Researcher: The target is a lipocalin-like domain-containing protein from Rhodobacterales, possibly one domain of it. Target sequence: MGSARYFGYGLVGAMMGLLGSQAQAQELQMVDQLGDWTLYYSKALGDSCLASRTDAEGRQFQVGVDRKKELAYAGLFAKVEAGTTEGDFVPVAMTLGETIFTGEAKEYNKEGVQGGYVFFNNLNFAYELAKQQTLIVDRSNGESVTVDLTGSAKAIEAVIDCQIATMQ
The binder is an 88-residue minibinder. Starting binder sequence: MEEESLAVWDQLLLWLNEEKYAGKKIRTPVISSDGDVKYAVLYKEDGNIIIKIVDEDDKVLEESKAPASSSIEEVRDEVFSTILKVMQ

Backbone model:
């Protein structure tokens, strides 16, 4: 498998455990509030910054950096009554404007949180996340979720600035 | 891994045929090595499925097509053949 893979490949299960359980239970430091987005810093993810937006139904959309993997990520998470289980990679389609970004998302199901996330280093995907007002996430099981990206440009800029500051 | 990649490609090609994706382009990573990433871009045009392999700046490296009536397997094989041409 490629040494620089970022989307749908290159992830070993260790990343998923770190994001889900540690982001919710411990070691997230709130750094700033940017409208509906909250900027966090996580030492547990290797001095990584992330921004999160929670919708009216309690679903969290996150975008950030994993310094240990040297990759960006985007994830969608919700609280459910579920056991602790890490899932497999599953196909996902992410529509931003006129482009459908596809790949494999790692399923997450741990400590009452269910969701999934993808790693990326794709500048076009990052740019579209900052530019578009909505993201539509479709899974092969027919589930479709619309994510409100209002304010994402400033949130992503803040993640980058936070990440640069951690390198000093 | 290999079977997961085939399942992802089959699902991606099924999505290409869905009405809600009409007029949209699918963009998915296909080659990744040492920080150099290539993408497959797929869309329907004039009765064909257009297949392009592009770099990070969307410069076309290889292009092919398959009739839109092709089976999922036939389209997948054409995509992989096109990817292999970039890797040579």
């Amino acid at each position: 498998m490629g040494s620089a893979r970022y989307f749908g490949y290159g992830l070993v299960g260790a990343m998923m455990g770190l994001l889900g359980s540690q982001a919710q239970a411990q070691e997230l430091q709130m750094v700033d509030q940017l409208g509906d987005w909250t900027l966090y810093y996580s030492k547990a993810l290797g001095d990584s910054c992330l921004a999160s937006r929670t919708d009216a139904e309690g679903r969290q959309f996150q975008v950030g950096v994993d310094r240990k993997k040297e990759l960006a990520y985007a994830g969608l998470f919700a609280k459910v009554e579920a056991g602790t289980t890490e899932g497999d990679f599953v196909p996902v389609a992410m529509t931003l404007g006129e482009t459908i970004f596809t790949g494999e998302a790692k399923e997450y199901n741990k400590e009452g949180v269910q969701g999934g996330y993808v790693f990326f280093n794709n500048l076009n995907f990052a740019y579209e996340l900052a530019k578009q007002q909505t993201l539509i996430v479709d899974r092969s099981n027919g589930e479709s979720v619309t994510v409100d990206l209002t304010g994402s440009a400033k949130a992503i800029e803040a993640v980058i600035d936070c990440q640069i500051a951690t390198m000093q | 891994m290999e079977e997961e990649s085939l399942a992802v490609w089959d699902q991606l090609l099924l999505w290409l045929n869905e009405e809600k994706y009409a007029g949209k382009k699918i963009r998915t990573p296909v080659i990744s090595s040492d920080g150099d990433v290539k993408y497959a871009v797929l869309y329907k045009e004039d009765g064909n499925i257009i297949i392009k392999i592009v770099d990070e700046d969307d410069k076309v490296l290889e292009e092919s097509k398959a009739p839109a009536s092709s089976s999922i397997e036939e389209v997948r094989d054409e995509v992989f053949s096109t990817i292999l041409k970039v890797m040579q």
Where on the target is the site?

Modeller: Mostly on strands: the target's E98 to E104, P91 to T95, K69 to L71, and F119 to N124 running into a helix, with D138 to S140 alongside. It mixes greasy residues, such as I100 and F101, with acids, such as E70, E104 and D138. Every verdict on binding here is read from a computed score for the interface, and the structures are modelled too; nothing is measured. The starting binder has no pose the model trusts.

Researcher: The first round is K24→R/D58→Y, both in binder loops. What happens?

Modeller: It is predicted to bind worse than the start, which stays the current lead. Neither version has a trustworthy pose, so no contact explains the drop, and the two changes can't be separated.

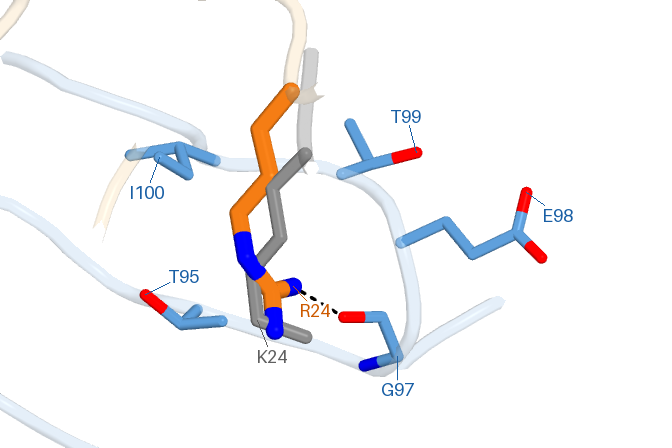
K24→R in the binder, old side chain gray and new one orange, with the target's T95, G97, E98, T99 and I100 in blue. Only one of the repeated predictions is pictured each time, with dashes for its possible hydrogen bonds; the text follows the consensus of the predictions, so the two can differ.

Researcher: Next, from the same start, I31→K puts a charge in place of a greasy loop residue. Does that matter?

Modeller: By the model, this version is more likely to bind, and it becomes the current lead. The contacts don't say why: K31 has no lasting contact with the target. What does change is that the binder now has a readable pose.

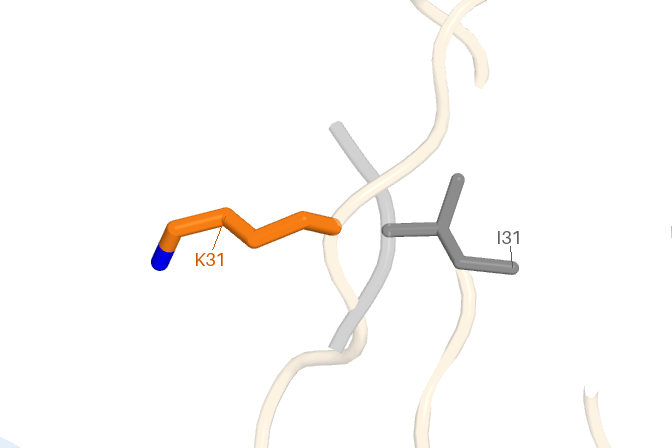
I31→K in the binder, with no target residue close enough to be drawn.

Researcher: With a pose to read, take K24→G, back in the loop before the binder's first strand.

Modeller: Computed binding goes down, so K24 stays. In the current lead, K24 lies against the target's T95, E98 and I100, and its side chain hydrogen-bonds to the backbone of G97. Glycine has no side chain to do any of this, which probably explains the loss; the trusted pose goes too.

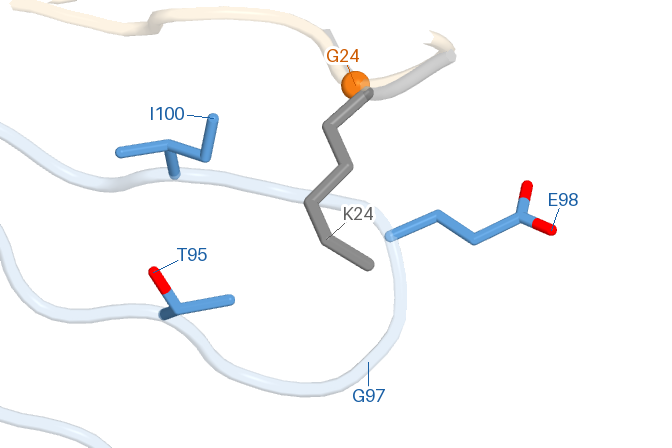
K24→G in the binder, beside the target's T95, G97, E98 and I100.

Researcher: Now a four-part round: V8→L/Q11→L on helix 1 and K25→W/I26→E on the first strand.

Modeller: This is expected to hurt badly, and it is dropped. Before the round, V8 touches the target's E104, Q11 rests on P91 and S140, K25 pairs backbone to backbone with E98 and I100, and I26 covers I100. Afterwards no pose is reliable. Swapping greasy I26 for an acid looks unhelpful beside I100, but four changes together leave the blame unassigned.

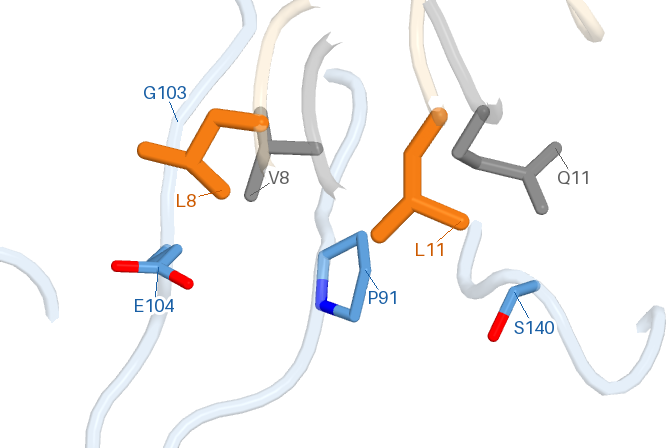
V8→L and Q11→L laid onto the earlier design's pose, near the target's P91, G103, E104 and S140.

Researcher: R27→I/V37→R comes next: a charge leaves the first strand and another enters a loop.

Modeller: The pair is predicted to bind better and becomes the current lead. I27 still sits against the target's T99 and F101 and keeps its backbone pairing with I100 and T102, giving up only R27's contact with N124. V37 had just a slight contact with N121, while R37 lies firmly against it. A greasy side chain plausibly suits F101, and a longer one reaches N121, but the round doesn't show which change matters more.

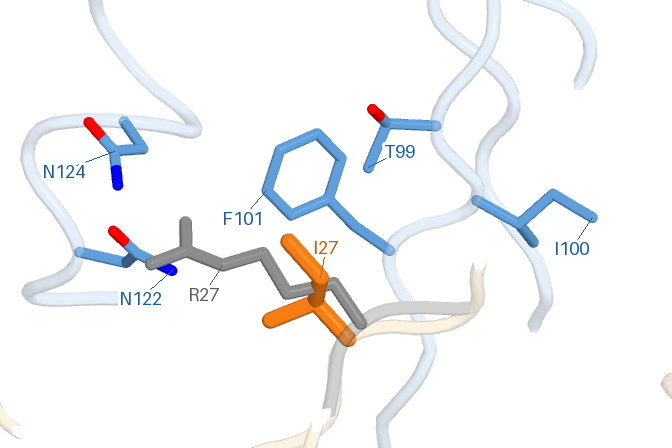
R27→I in the binder, near the target's T99, I100, F101, N122 and N124.

Researcher: K24→R now gets a round to itself. Both side chains are positive, so does it make a difference?

Modeller: It does: computed binding drops, and the lysine stays. R24 still reaches the target's T95, E98 and I100 and the backbone of G97, but K24's salt bridge with E98 is gone. That loss may be the reason, although arginine could in principle pair with the same acid.

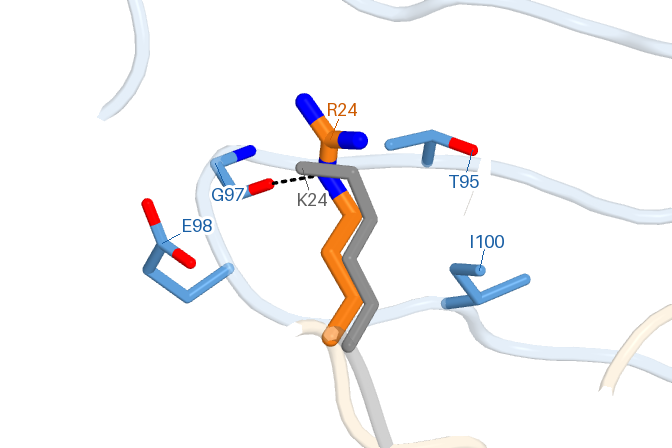
K24→R in the binder, near the target's T95, G97, E98 and I100.

Researcher: L12→Y trades one large side chain on helix 1 for another, this one aromatic with a hydroxyl.

Modeller: It is far more likely to bind, by the model, and is the new current lead. L12 touches only the target's T102. Y12 covers P91, T102 and G103, and its side chain hydrogen-bonds to the backbone of G103. As the only change, it earns the credit; the likely reason is that tyrosine offers both a broad ring and a polar group.

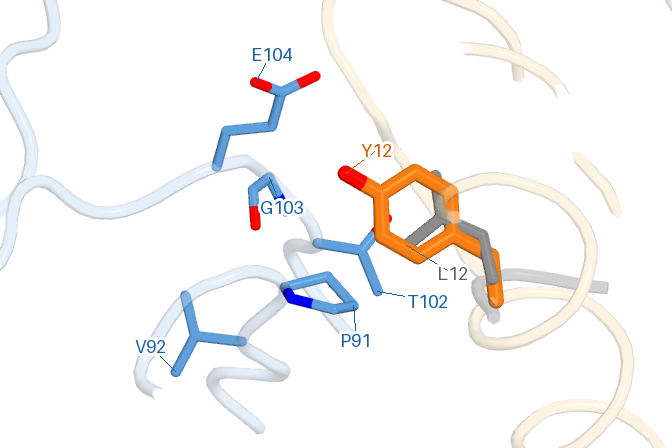
L12→Y in the binder, near the target's P91, V92, T102, G103 and E104.

Researcher: One turn back along that helix, Q11→E keeps the size and adds a negative charge.

Modeller: That is expected to hurt, so Q11 remains. E11 rests on the target's P91 and S140 just as Q11 does, so shape isn't the issue. The added charge is the likelier culprit, since it finds no positive partner. The binder's E4 also ends up near the target's E104, acid facing acid.

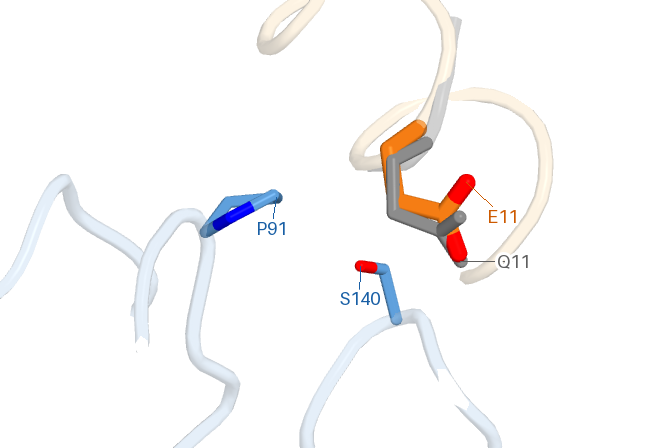
Q11→E in the binder, beside the target's P91 and S140.

Researcher: Then I26→K/Y39→R, one change on each of the binder's first two strands.

Modeller: The model ranks this pair below the current lead, and it isn't kept. I26 covers the target's I100 and T102; K26 keeps only backbone pairing, with E98 and I100. R39 still lies against N122, as Y39 does. The whole pose shifts, and Y12 loses P91. Giving up greasy cover over I100 is a reasonable suspect, not a proven one.

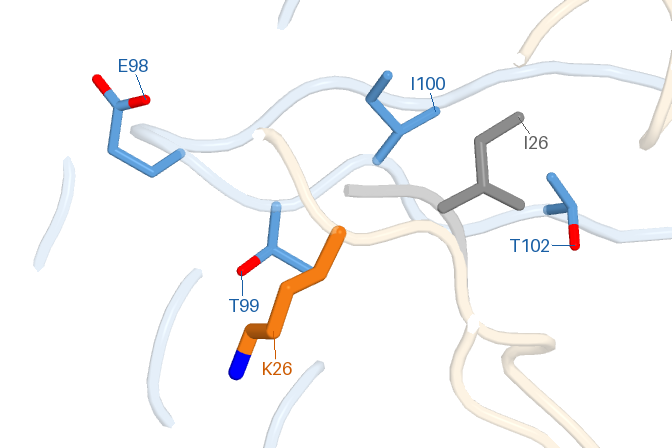
I26→K in the binder, near the target's E98, T99, I100 and T102.

Researcher: A broader round: Y12→K/Y21→V/K24→A/K25→Q, spanning helix 1, the loop after it and the first strand.

Modeller: Predicted binding falls a long way, and the current lead stands. At stake are Y12's hold on the target's P91, T102 and G103, Y21's contact with I100 and hydrogen bond to D138, K24's contacts around E98, and K25's strand pairing. No reliable pose survives. Y12 and K24 lose side chains that mattered when changed alone, but this round can't divide the damage.

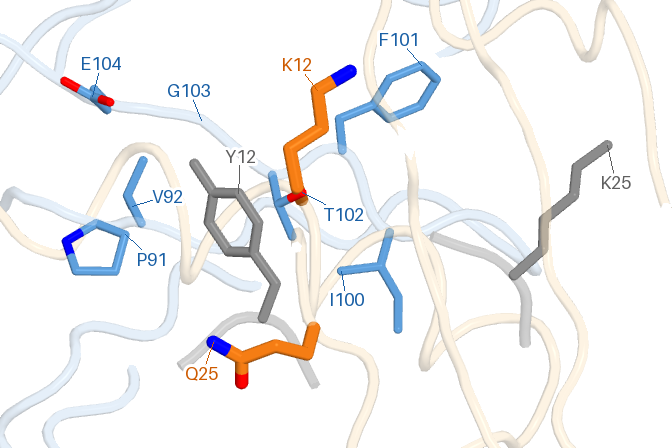
K25→Q and Y12→K laid onto the earlier design's pose, near the target's P91, V92, I100, F101, T102, G103 and E104.

Researcher: Y21→N/Y39→N replaces two tyrosines, one in a loop and one on the second strand, with small polar residues.

Modeller: It is predicted to bind better, and it takes over as the current lead. The contacts don't explain that. N21 still touches the target's I100 but loses the hydrogen bond to D138, and N39 has only light contact with N121 and N122. Elsewhere, W15 loses T102 and K24 loses its bond to G97's backbone.

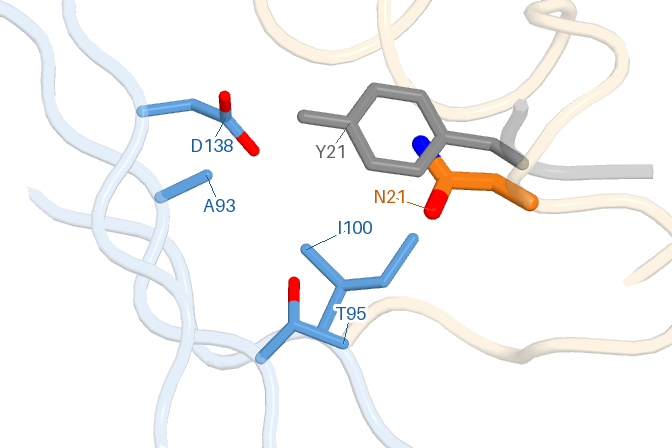
Y21→N in the binder, near the target's A93, T95, I100 and D138.

Researcher: K25→S/R37→N shortens two positive side chains, on the first strand and in the loop before the second.

Modeller: No real difference in computed binding, so the current lead is unchanged. S25 keeps the backbone pairing with the target's E98 and I100 but loses contact with T99. R37 reaches across K69, E70, L71 and N121; N37 only hydrogen-bonds to N121. Those losses seem affordable here, or one change offsets the other.

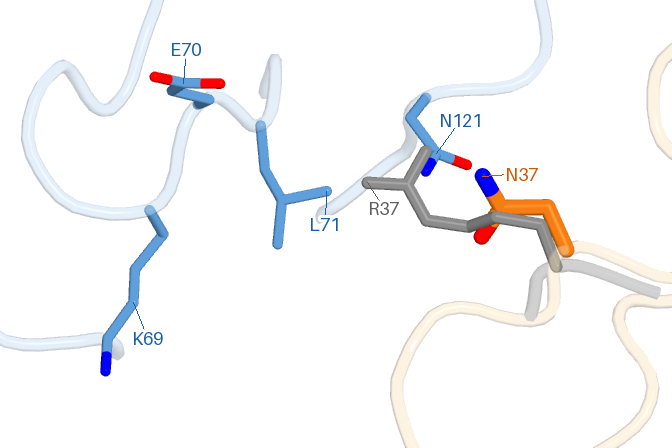
R37→N in the binder, near the target's K69, E70, L71 and N121.

Researcher: And K20→S/R37→K, both in loops?

Modeller: Again about level, and not carried forward. K20's salt bridge with the target's D138 disappears, since serine has no charge. K37 still lies against N121 but lets go of K69, E70 and L71. The model seems not to lean heavily on either set of contacts, unless the two effects cancel.

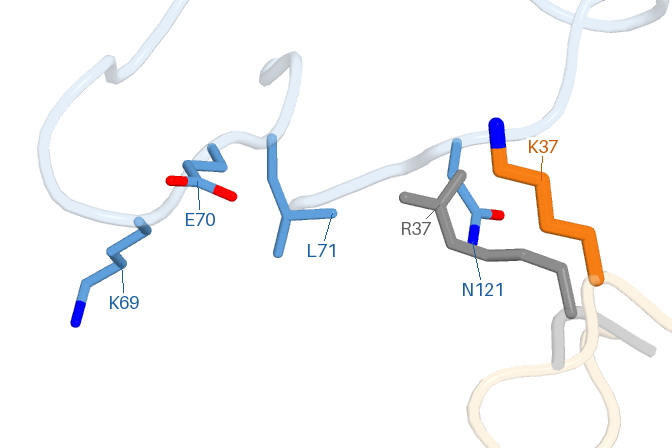
R37→K in the binder, near the target's K69, E70, L71 and N121.

Researcher: Next, Y12→Q/W15→Y/K24→T/D58→Q: two aromatic positions on helix 1 and two loop positions.

Modeller: Far less likely to bind, by the model, so all four are discarded. W15 is a broad contact, lying over the target's P91, V92, A93, D138 and R139. Y12 covers P91, T102 and G103, K24 sits by E98, and D58 hydrogen-bonds to N124. Afterwards there is no dependable pose. Losing aromatic surface from the helix probably contributes, but the shares are unknown.

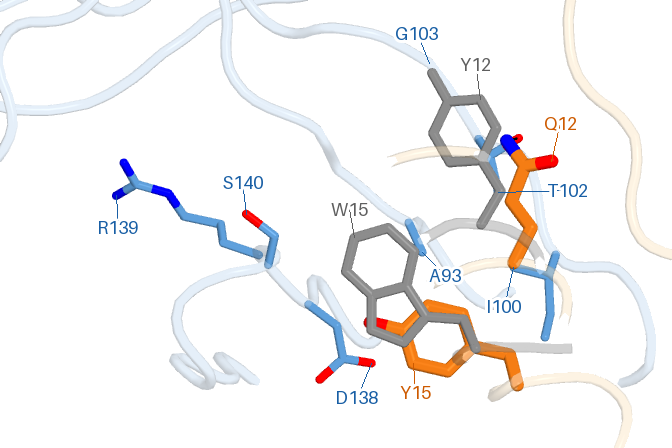
W15→Y and Y12→Q in the binder, near the target's A93, I100, T102, G103, D138, R139 and S140.

Researcher: N21→I/R37→H makes one loop residue greasy and shortens another.

Modeller: This is expected to hurt a great deal, and the current lead holds. I21 still touches the target's I100, H37 keeps only N121, and K24 even regains its bond to G97's backbone, while the pose shifts. Similar losses at position 37 came out level in two earlier pairs, so they don't readily account for this. The contacts leave the size of the drop unexplained.

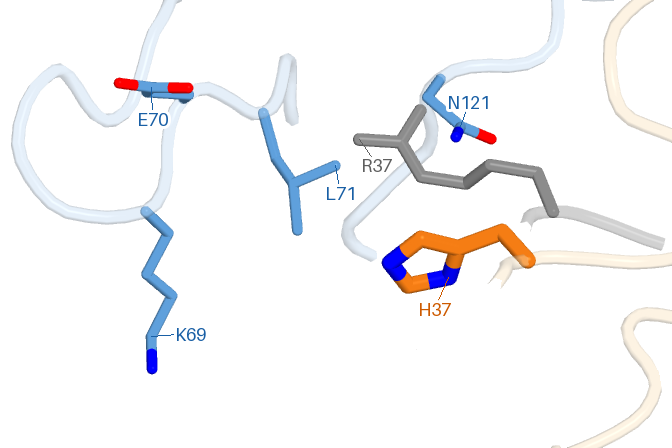
R37→H in the binder, near the target's K69, E70, L71 and N121.

Researcher: Then E4→H/S5→E on helix 1, T28→S on the first strand and E56→L in a loop, all together.

Modeller: Computed binding goes up, and this version becomes the current lead. E56 sits near the target's E70, acid against acid. L56 instead rests on E70 and N121, and its backbone hydrogen-bonds to N122. H4 gains a hydrogen bond to E104, S28 keeps T28's bond to T102, and E5 touches nothing steadily. Removing the repulsion at E70 is a plausible help, though no single change can be credited.

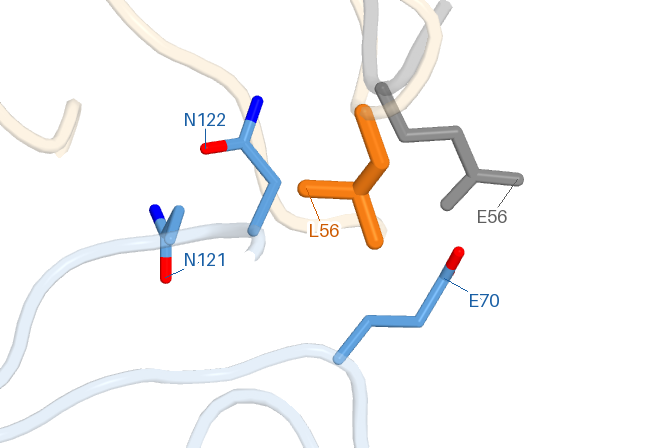
E56→L in the binder, near the target's E70, N121 and N122.

Researcher: Which design is the best overall?

Modeller: That last one. It is predicted to bind far better than the start, with a pose the model trusts. Final binder sequence: MEEHELAVWDQYLLWLNEEKNAGKKIISPVKSSDGDRKNAVLYKEDGNIIIKIVDLDDKVLEESKAPASSSIEEVRDEVFSTILKVMQ

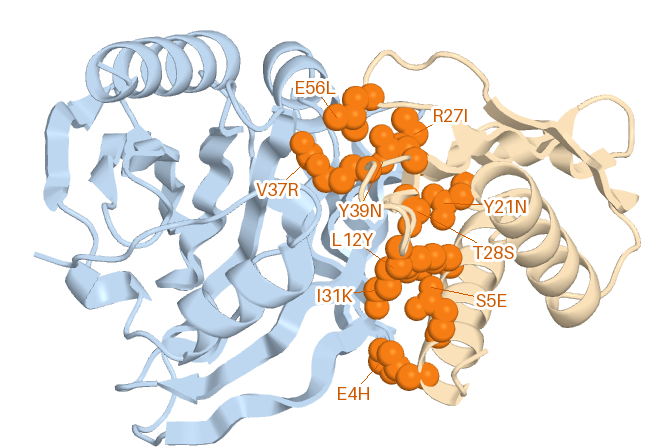
The whole final complex, target pale blue and binder pale orange, with the side chains that differ from the start as orange spheres.

Researcher: So what does this target want from a binder?

Modeller: The predictions favor a helix and a strand working together. On helix 1, position 12 wants tyrosine, the best-supported choice, against the target's P91, T102 and G103. W15 adds broad aromatic cover over P91 to A93, though its one replacement came in a group. Position 11 favors a neutral glutamine over an acid.

On the first strand, residues 25 to 28 line up along the target's E98 to T102. Greasy side chains look right at 26 and 27, facing I100 and F101; both charged replacements at 26 fell in losing groups. Just before the strand, K24 should stay lysine: arginine and glycine each did worse alone.

At the edges, positive charge has acids to meet: in the final pose K20 pairs with D138 and K31 with E104. Position 37 looks forgiving, since asparagine and lysine there came out level, though always alongside another change. Position 21 did well as asparagine and poorly as isoleucine, each time in a pair.

What to avoid is extra negative charge facing E70 or E104, and small or charged residues where the helix and strand need cover. D57 still sits near E70 in the final design, so that spot remains a weakness on paper. Whether any of these designs really binds is unknown.